# Side-chain replacements in a minibinder against a Streptomyces acetyltransferase

The binder covered a surface of a Streptomyces GNAT family N-acetyltransferase made up of strands bearing both charged and nonpolar side chains, a proline-rich loop, and a helix end with its adjoining turn. Every structure and outcome described here was computed, so the effects on binding, however plausible, remain predictions.

Target sequence: MDLTALRLEAAAGPTGPALLLRPWTATDAPALVETYRDAVLRRWTGGAVDDEASAAGWVREQERGRATGERFAFAVVERRPDGTEGALAGHVVLKRPVAGAPGAEVGYWTAGHARGRGVAPRALDALVDWAFAAFAEDGLTRLELLHQQDNTASCRVAEKTGFALTGLLPAAPPAFPLAGHLHTVVRAAQQEDREAARQEGRKADRRGDRET

Starting binder sequence: MVRKAEALAEIIISWLDKILRFYRNNGNPDAKLLSKRFFEEDGKTYVELRVEVDGEEWEYLWEVINASDFV

The predicted pose of the binder on its target:
């Protein structure tokens, strides 16, 4: 699979248009600058983008992560009725710094103008489905979403996308005075593990036992 | 195949990265991790973290909680 050109889709929802998830490109820099003027976005993601130069740098970091296979970031763009790209609506990312690991982290943000239209849950569902399918043979069975406890919007997104609350993360005053939330989603690993074991057994002239 | 300690360590590291990014993007661009050290004591696993923010050092001692404690 050519991951450098990968595009994903999310269907239109009751509250908004269809979404295209595509790699970030340098031509997104002006829209990214405008997006980062939003105070809510800056609060929860940090305000790393202030001008087109820093936006271009941010995009290059996403491109670098995709090239190394450690980070798969997507610009989330609204589809116009004629199928063309409309406004930048958000960002979703899969972070896989360790090849072969059973777990990986996801992240996202929503542009201020696009909030309340189901962008984050729809985009995250598409990313999650893609990630489990794309990395099933590489052993991926679990995804994690981390957020500050008082970021209640992120908690609702986790609920809508099936990321169960599975733990708390330590507070780190003064910046993070409250505990964080750890949310987890697990894909049906037993069936995939049995199929992988069956394949390994055929290669090694196996018996049917799925001992690991 | 995932050992609990390894998974929890990766989660703690990611959480620390979020804290450092927050500082860097809110007036402390040179915020950085100085050291991290995992150790065991009395059957529990801990991580000791030292970070620098605006020329000052902060120290955190966090217990690395296994996944079964989340239930």
């Amino acid at each position: 699979m050519d991951l450098t050109a990968l595009r994903l889709e999310a269907a239109a929802g009751p509250t908004g248009p269809a979404l295209l998830l595509r790699p970030w490109t340098a031509t997104d820099a002006p829209a990214l600058v405008e997006t980062y003027r939003d105070a809510v976005l800056r609060r929860w993601t940090g305000g790393a983008v202030d001008d087109e130069a820093s936006a271009a740098g941010w995009v290059r970091e996403q491109e670098r992560g995709r090239a190394t296979g450690e980070r798969f970031a997507f610009a989330v763009v609204e589809r116009r009725p004629d199928g063309t790209e409309g406004a930048l609506a958000g960002h979703v990312v899969l972070k896989r710094p360790v090849a072969g690991a059973p777990g990986a982290e996801v992240g996202y943000w929503t542009a201020g103008h696009a909030r309340g239209r189901g962008v984050a849950p729809r985009a995250l569902d598409a990313l999650v489905d893609w990630a489990f399918a794309a990395f099933a043979e590489d052993g991926l069975t679990r995804l994690e979403l981390l957020h500050q406890q008082d970021n209640t919007a992120s908690c609702r997104v986790a609920e809508k996308t099936g990321f169960a609350l599975t733990g708390l993360l330590p507070a780190a005053p003064p910046a993070f005075p409250l505990a964080g939330h750890l949310h987890t989603v697990v894909r049906a690993a037993q069936q995939e593990d049995r199929e992988a074991a069956r394949q390994e057994g055929r290669k090694a002239d196996r018996r049917g036992d799925r001992e690991t | 195949m995932v050992r609990k300690a390894e998974a929890l360590a990766e989660i703690i590291i990611s959480w620390l990265d979020k804290i450092l990014r927050f500082y860097r993007n809110n007036g402390n661009p040179d915020a950085k991790l100085l050291s991290k050290r995992f150790f065991e004591e009395d059957g529990k696993t801990y991580v000791e973290l030292r970070v620098e923010v605006d020329g000052e050092e902060w120290e955190y001692l966090w217990e690395v909680i296994n996944a079964s404690d989340f239930v």

The 71-residue binder laid its first helix across this surface, flanked by its third strand and its C-terminal loop. Each mutant was built from and compared with the best design so far, called the template. All replacements were made in the binder.

## 1. W15H and Y23V

The mutant with W15H and Y23V, both in the first helix, scored below the starting design and was discarded. Trp15 had nestled among the target's Leu146, His147, Gln148, Leu169, Phe176 and Gly180 and hydrogen-bonded to the Pro170 backbone. Tyr23 had touched the target's Ala175 and bonded to its backbone. The mutant could not be placed reliably; its smaller side chains presumably supplied too little contact surface.

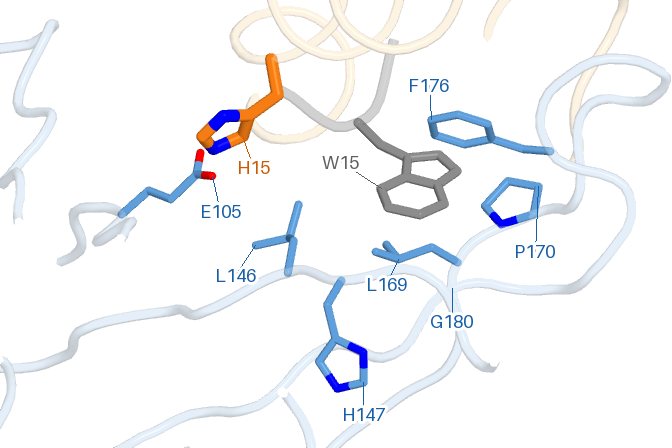
W15H overlaid on the earlier pose near the target's Leu146, Pro170 and Phe176, with the old side chain gray, the new one orange and target residues blue. Throughout, dashed lines are the polar contacts of just the one model drawn; the text goes by what most predictions agree on, which may be fewer bonds.

## 2. I19A and A67Y

With I19A and A67Y, the modelled interaction grew stronger, and this mutant became the template. In the helix, Ala19 kept isoleucine's contact with the target's Phe176 but gave up Ala172. In the C-terminal loop, where alanine had made no lasting contact, Tyr67 lay along the target strand from Leu165 to Leu168. The broad ring may have added useful packing, or the smaller alanine may have let the helix settle.

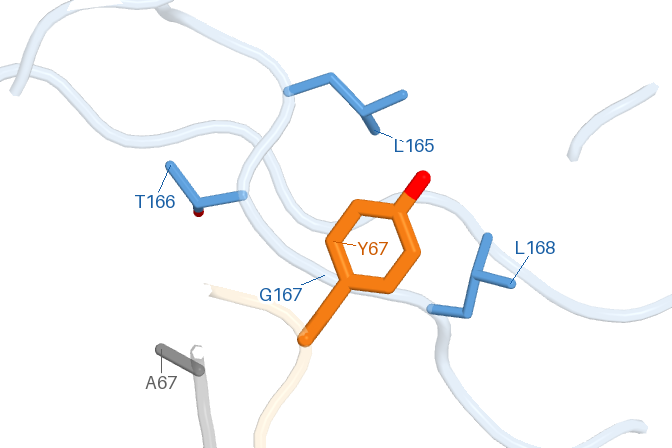
A67Y beside the target's Leu165 to Leu168, with the old binder overlaid on the new pose.

## 3. W15M and W62V

Combining W15M in the helix with W62V in the third strand was expected to reduce affinity sharply, and neither was kept. Both tryptophans had rested against the target's Pro170, and the mutant had no dependable pose. Methionine lacks the indole's flat face and hydrogen-bond donor, while valine has much less reach. Both changes at position 15 suggested a need for tryptophan, although neither was tested alone.

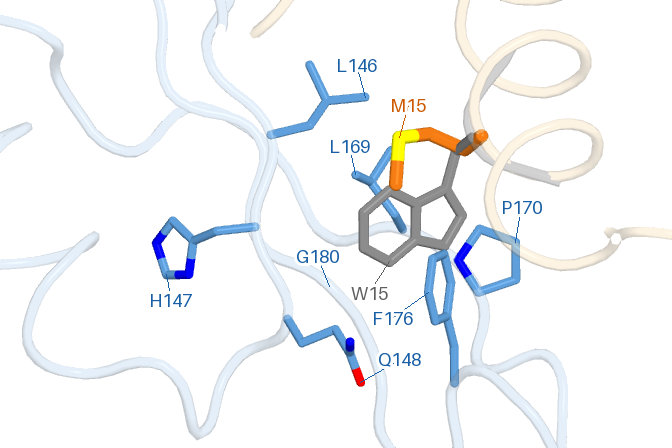
W15M overlaid on the earlier pose, among target residues including Leu146, Leu169, Pro170 and Phe176.

## 4. S14R

The single helix replacement S14R scored above the template and was carried forward. Ser14 had only grazed the target's Glu105, whereas Arg14 formed salt bridges with both Glu105 and Glu144. A long, positively charged side chain appeared well suited to these neighbouring carboxylates. The binder's Phe70 also gained contact with the target's Arg142 and Leu182.

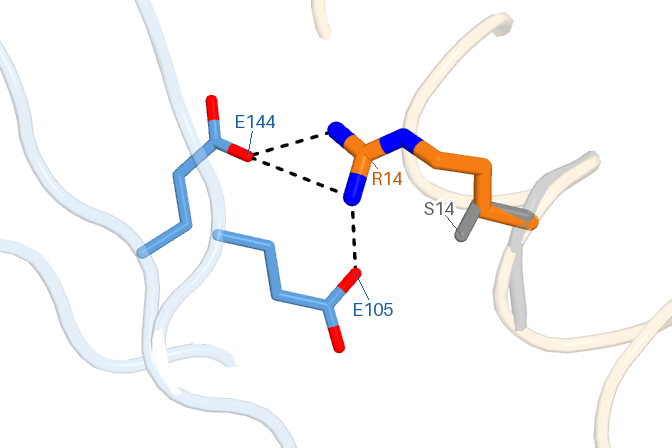
S14R with the target's Glu105 and Glu144.

## 5. R14A and K18E

The modelled interaction became much weaker with R14A and K18E, which were dropped. Ala14 lost the salt bridges to the target's Glu105 and Glu144. One helical turn along, Glu18 still touched the target's Phe176 but lost lysine's bridge to Glu105. Removing a like charge near the target's Lys95 evidently did not compensate for placing an acid beside an acidic patch with no cations to balance it.

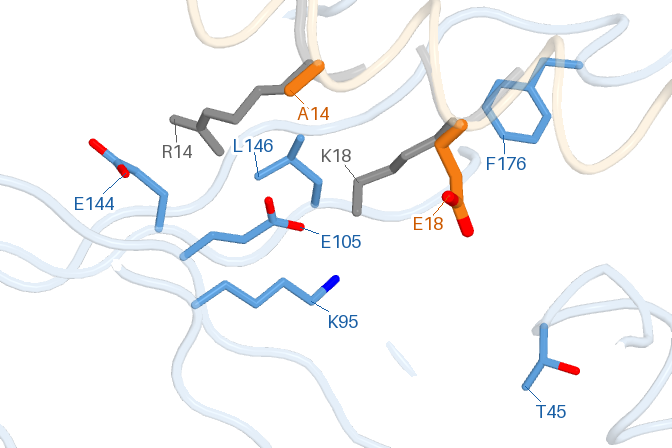
R14A and K18E near the target's Lys95, Glu105, Glu144 and Phe176.

## 6. R14H and Y67W

The R14H and Y67W mutant scored far below the template, which was retained. His14, shorter than arginine and mostly neutral, made a hydrogen bond to the target's Glu105 in place of the salt bridges. In the loop, Trp67 touched the target's Thr166 and Leu168 but no longer Gly167, and the whole binder shifted. Lost charge pairing was a likely cause, though the bulkier ring may have contributed.

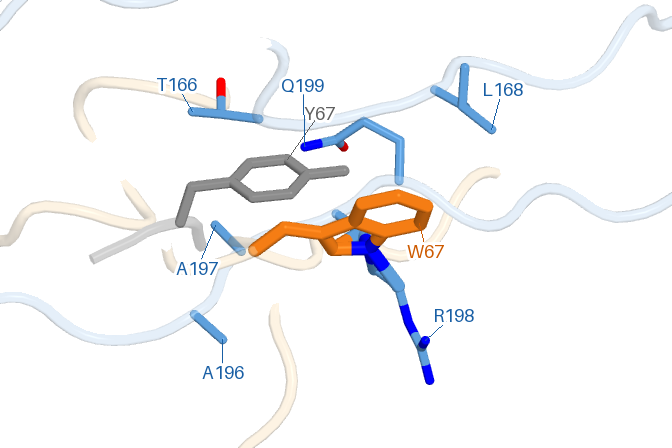
Y67W near the target's Thr166 and Leu168, with the old binder overlaid on the new pose.

## 7. F22K and V71T

Together, F22K in the helix and V71T at the C-terminus lowered the predicted affinity and were set aside. Phe22 had spanned the target's Trp44, Thr45, Gly46 and Phe176. Lys22 kept Phe176 and bonded to the backbones of Arg43 and Ala175, but left the Trp44 to Gly46 segment, which probably preferred a ring. Thr71 also lost valine's backbone hydrogen bond to the target's Arg142.

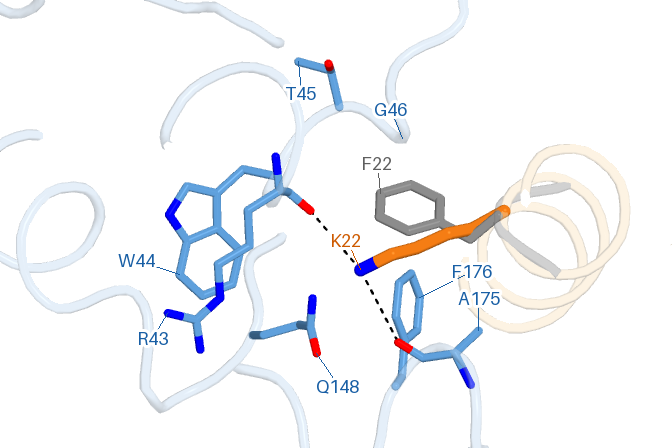
F22K among target residues including Arg43, Trp44, Ala175 and Phe176.

## 8. K18Q and F70L

A weaker modelled interaction followed K18Q and F70L, so the template stood. In the helix, Gln18 reduced the salt bridge with the target's Glu105 to a hydrogen bond. In the terminal loop, Leu70 held none of phenylalanine's contacts with the target's Arg142, Leu182 and Thr184. Either the missing charge or the missing aromatic surface could have accounted for the decline.

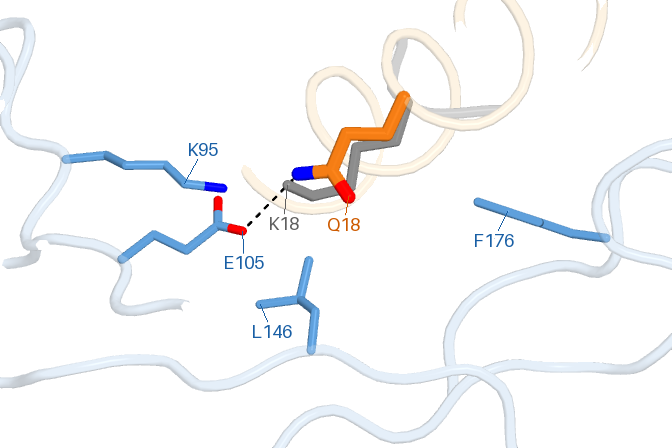
K18Q with the target's Lys95, Glu105, Leu146 and Phe176.

## 9. L8M and W58R

L8M and W58R were expected to enhance affinity, and the pair entered the template. Early in the helix, Met8 settled against the target's Leu182, which leucine had only brushed, perhaps because an unbranched chain extends more easily. Position 58, in the third strand, had no persistent target contact before or after. The binder's Asn66 gained packing and a backbone hydrogen bond with the target's Leu168, and its Arg21 bonded to the target's Thr45 backbone. Neither replacement could be credited separately.

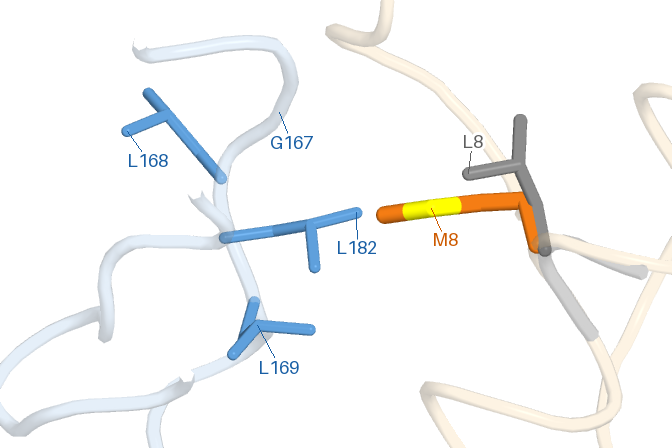
L8M with the target's Gly167, Leu168, Leu169 and Leu182.

## 10. A7I and E57V

The mutant carrying A7I and E57V scored about level with the template and was not adopted. Helix position 7 only skimmed the target's Arg142 with either side chain, and strand position 57 stayed clear of the target. The added nonpolar surface apparently found nothing to cover.

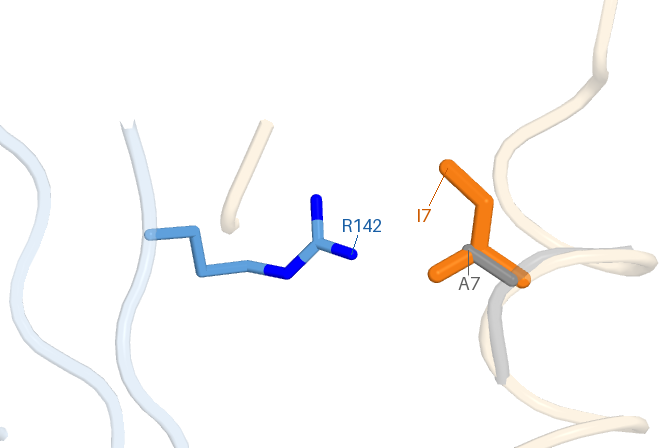
A7I beside the target's Arg142.

## 11. Y23E and D69L

Introducing Y23E and D69L weakened the modelled interaction, and both were left behind. Late in the helix, Glu23 retained tyrosine's contact with the target's Pro174 and added packing and a hydrogen bond to the backbone at Ala175. In the loop, Leu69 just reached the target's Thr166, where aspartate had no stable contact. Despite these additions, the binder's Asn25 lost its bond to the target's Gly46, and its Asn66 parted from the target's Leu168.

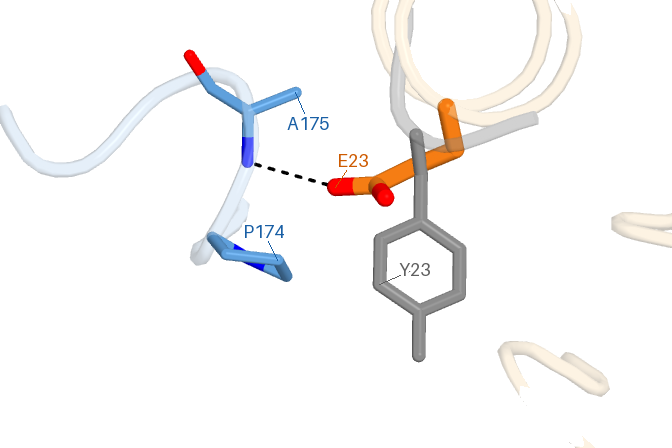
Y23E with the target's Pro174 and Ala175.

## 12. D69L

On its own, D69L left the predicted affinity essentially unchanged, and the template remained. The loop leucine made only glancing contacts around the target's Thr166, Leu182 and Thr184. This pointed to Y23E as the main liability in the previous mutant, possibly because a carboxylate suits a proline-rich surface less well than an aromatic ring does.

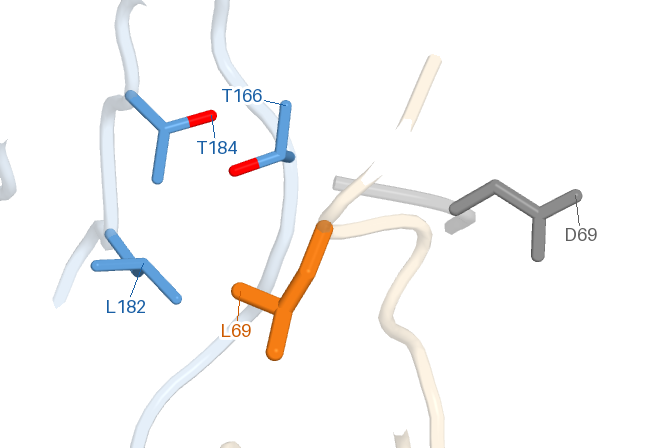
D69L near the target's Thr166, Leu182 and Thr184.

## 13. F22Y and S68V

The pairing of F22Y with S68V scored below the template and went no further. Tyr22 preserved phenylalanine's packing and added hydrogen bonds to the backbones of the target's Trp44 and Thr45. In the loop, however, Val68 lost serine's backbone and side-chain bonds to the target's Thr166, and the neighbouring contacts with Leu168 disappeared. Branching close to the backbone may have disturbed the loop, but a cost from tyrosine could not be excluded.

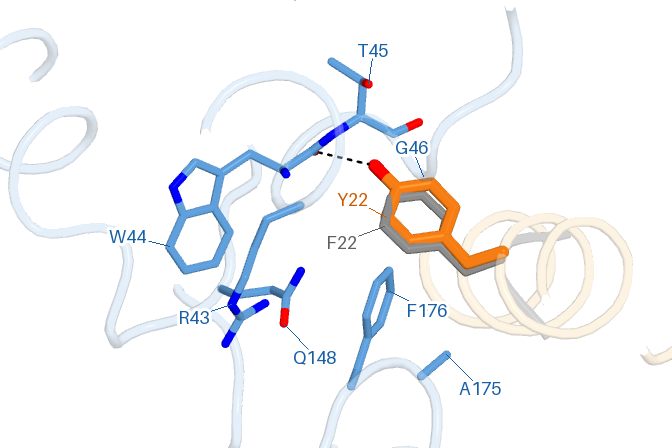
F22Y among target residues including Trp44, Thr45, Gly46 and Phe176.

## 14. S68M

S68M made no appreciable difference to the modelled interaction and was not retained. Met68 kept the loop's backbone hydrogen bond with the target's Thr166 and exchanged serine's side-chain bond for packing on that residue. The hydroxyl therefore seemed dispensable while the main chains stayed paired.

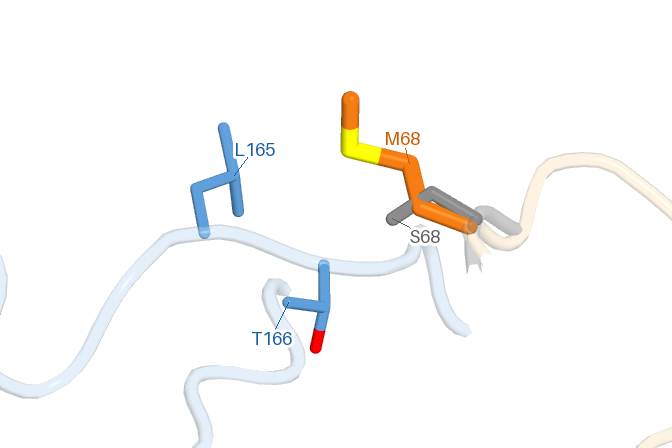
S68M with the target's Leu165 and Thr166.

## 15. R21M and Y67R

Predicted affinity fell with R21M and Y67R, leaving the template in place. In the helix, Met21 could not reproduce arginine's hydrogen bond to the target's Thr45 backbone. Tyr67 had by then only lightly touched the target's Thr166 and Gly167, and Arg67 made no lasting contact. The loop also lost its backbone bonds to the target's Thr166 and Leu168, so the tyrosine may have helped to position it.

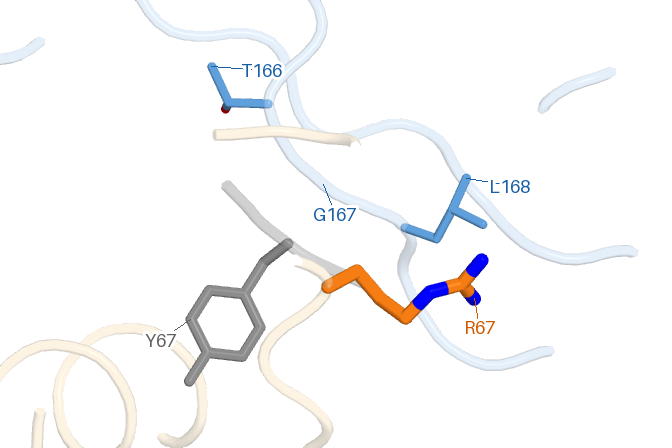
Y67R near the target's Thr166, Gly167 and Leu168.

## 16. A7I

Tested alone, A7I scored on a par with the template and was not taken up. Like alanine, isoleucine made only marginal contact with the target's Arg142, consistent with this helix position lying at the rim of the interface.

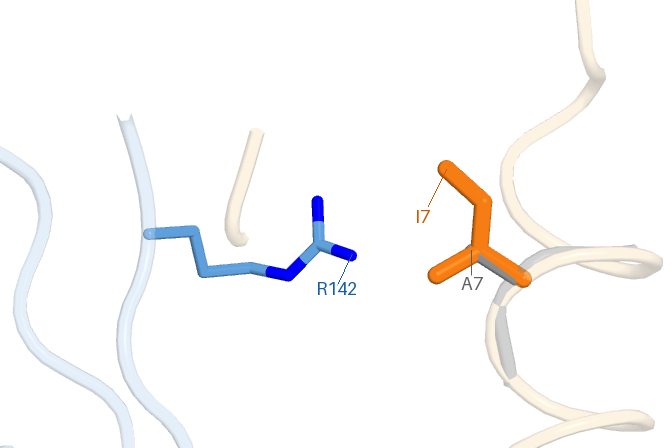
A7I with the target's Arg142.

## 17. F22I

The helix replacement F22I gave a weaker modelled interaction and was rejected. Ile22 touched the target's Ala175 and Phe176 but abandoned Trp44, Thr45 and Gly46, and the binder's Asn25 lost its bond to that glycine. This single change suggested that hydrophobicity was insufficient, and that the breadth of a ring was needed to span both target segments.

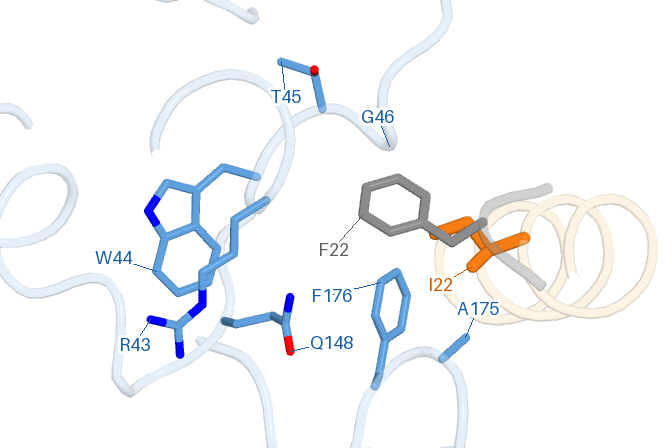
F22I among target residues including Trp44, Gly46, Ala175 and Phe176.

## 18. F22K and Y23E

F22K with Y23E was expected to reduce affinity greatly, and the template was kept. Lys22 and Glu23 each touched the target's Ala175 and bonded to its backbone, but phenylalanine's contacts with Trp44 to Gly46 and Phe176 were gone. The binder's Arg21 and Asn25 also lost their bonds to the target's Thr45 and Gly46. The new polar contacts appeared to be a poor exchange for aromatic packing.

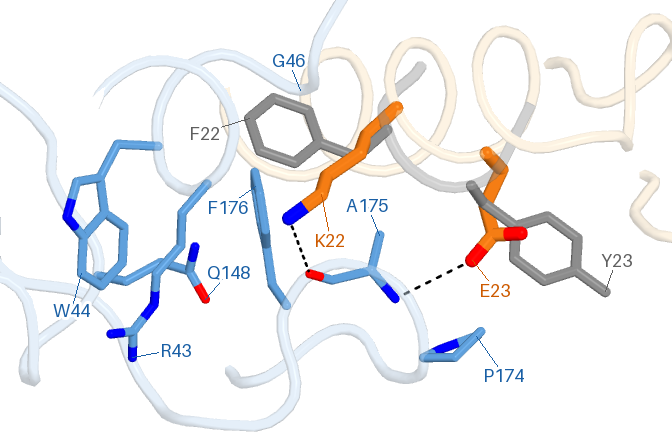
F22K and Y23E near the target's Trp44, Gly46, Pro174, Ala175 and Phe176.

## The final design and the target's preferences

The best design was mutant 9, which carried L8M, S14R, I19A, W58R and A67Y. It scored far above the starting binder, and its interface was predicted with confidence.

Final binder sequence: MVRKAEAMAEIIIRWLDKALRFYRNNGNPDAKLLSKRFFEEDGKTYVELRVEVDGEEREYLWEVINYSDFV

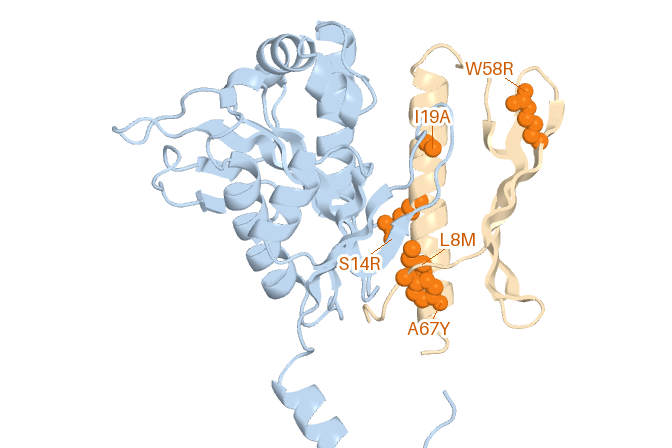
The final complex, with the target pale blue, the binder pale orange and the side chains that differ from the start as orange spheres.

The predictions favored a helix with tryptophan at position 15, among the target's Leu146, Leu169, Pro170 and Phe176, and phenylalanine at 22, bridging the target's Trp44 and Phe176. They favored positive charge facing the target's Glu105 and Glu144, most clearly from Arg14 and probably from Lys18. The binder's Met8, Ile11, Ile12, Ala19, Tyr23 and Trp62 supplied the surrounding packing.

In the C-terminal loop, the preferred arrangement paired the backbones of Asn66 and Ser68 with the target's Leu168 and Thr166, with aromatic residues at 67 and 70, although these preferences rested mainly on double mutants. Extra nonpolar bulk at 7, 68 or 69 brought no predicted gain. The results argued against shrinking Trp15, removing the charges at 14 and 18, unpairing the loop, or trading the rings at 22 and 23 for charged side chains, even ones that added hydrogen bonds.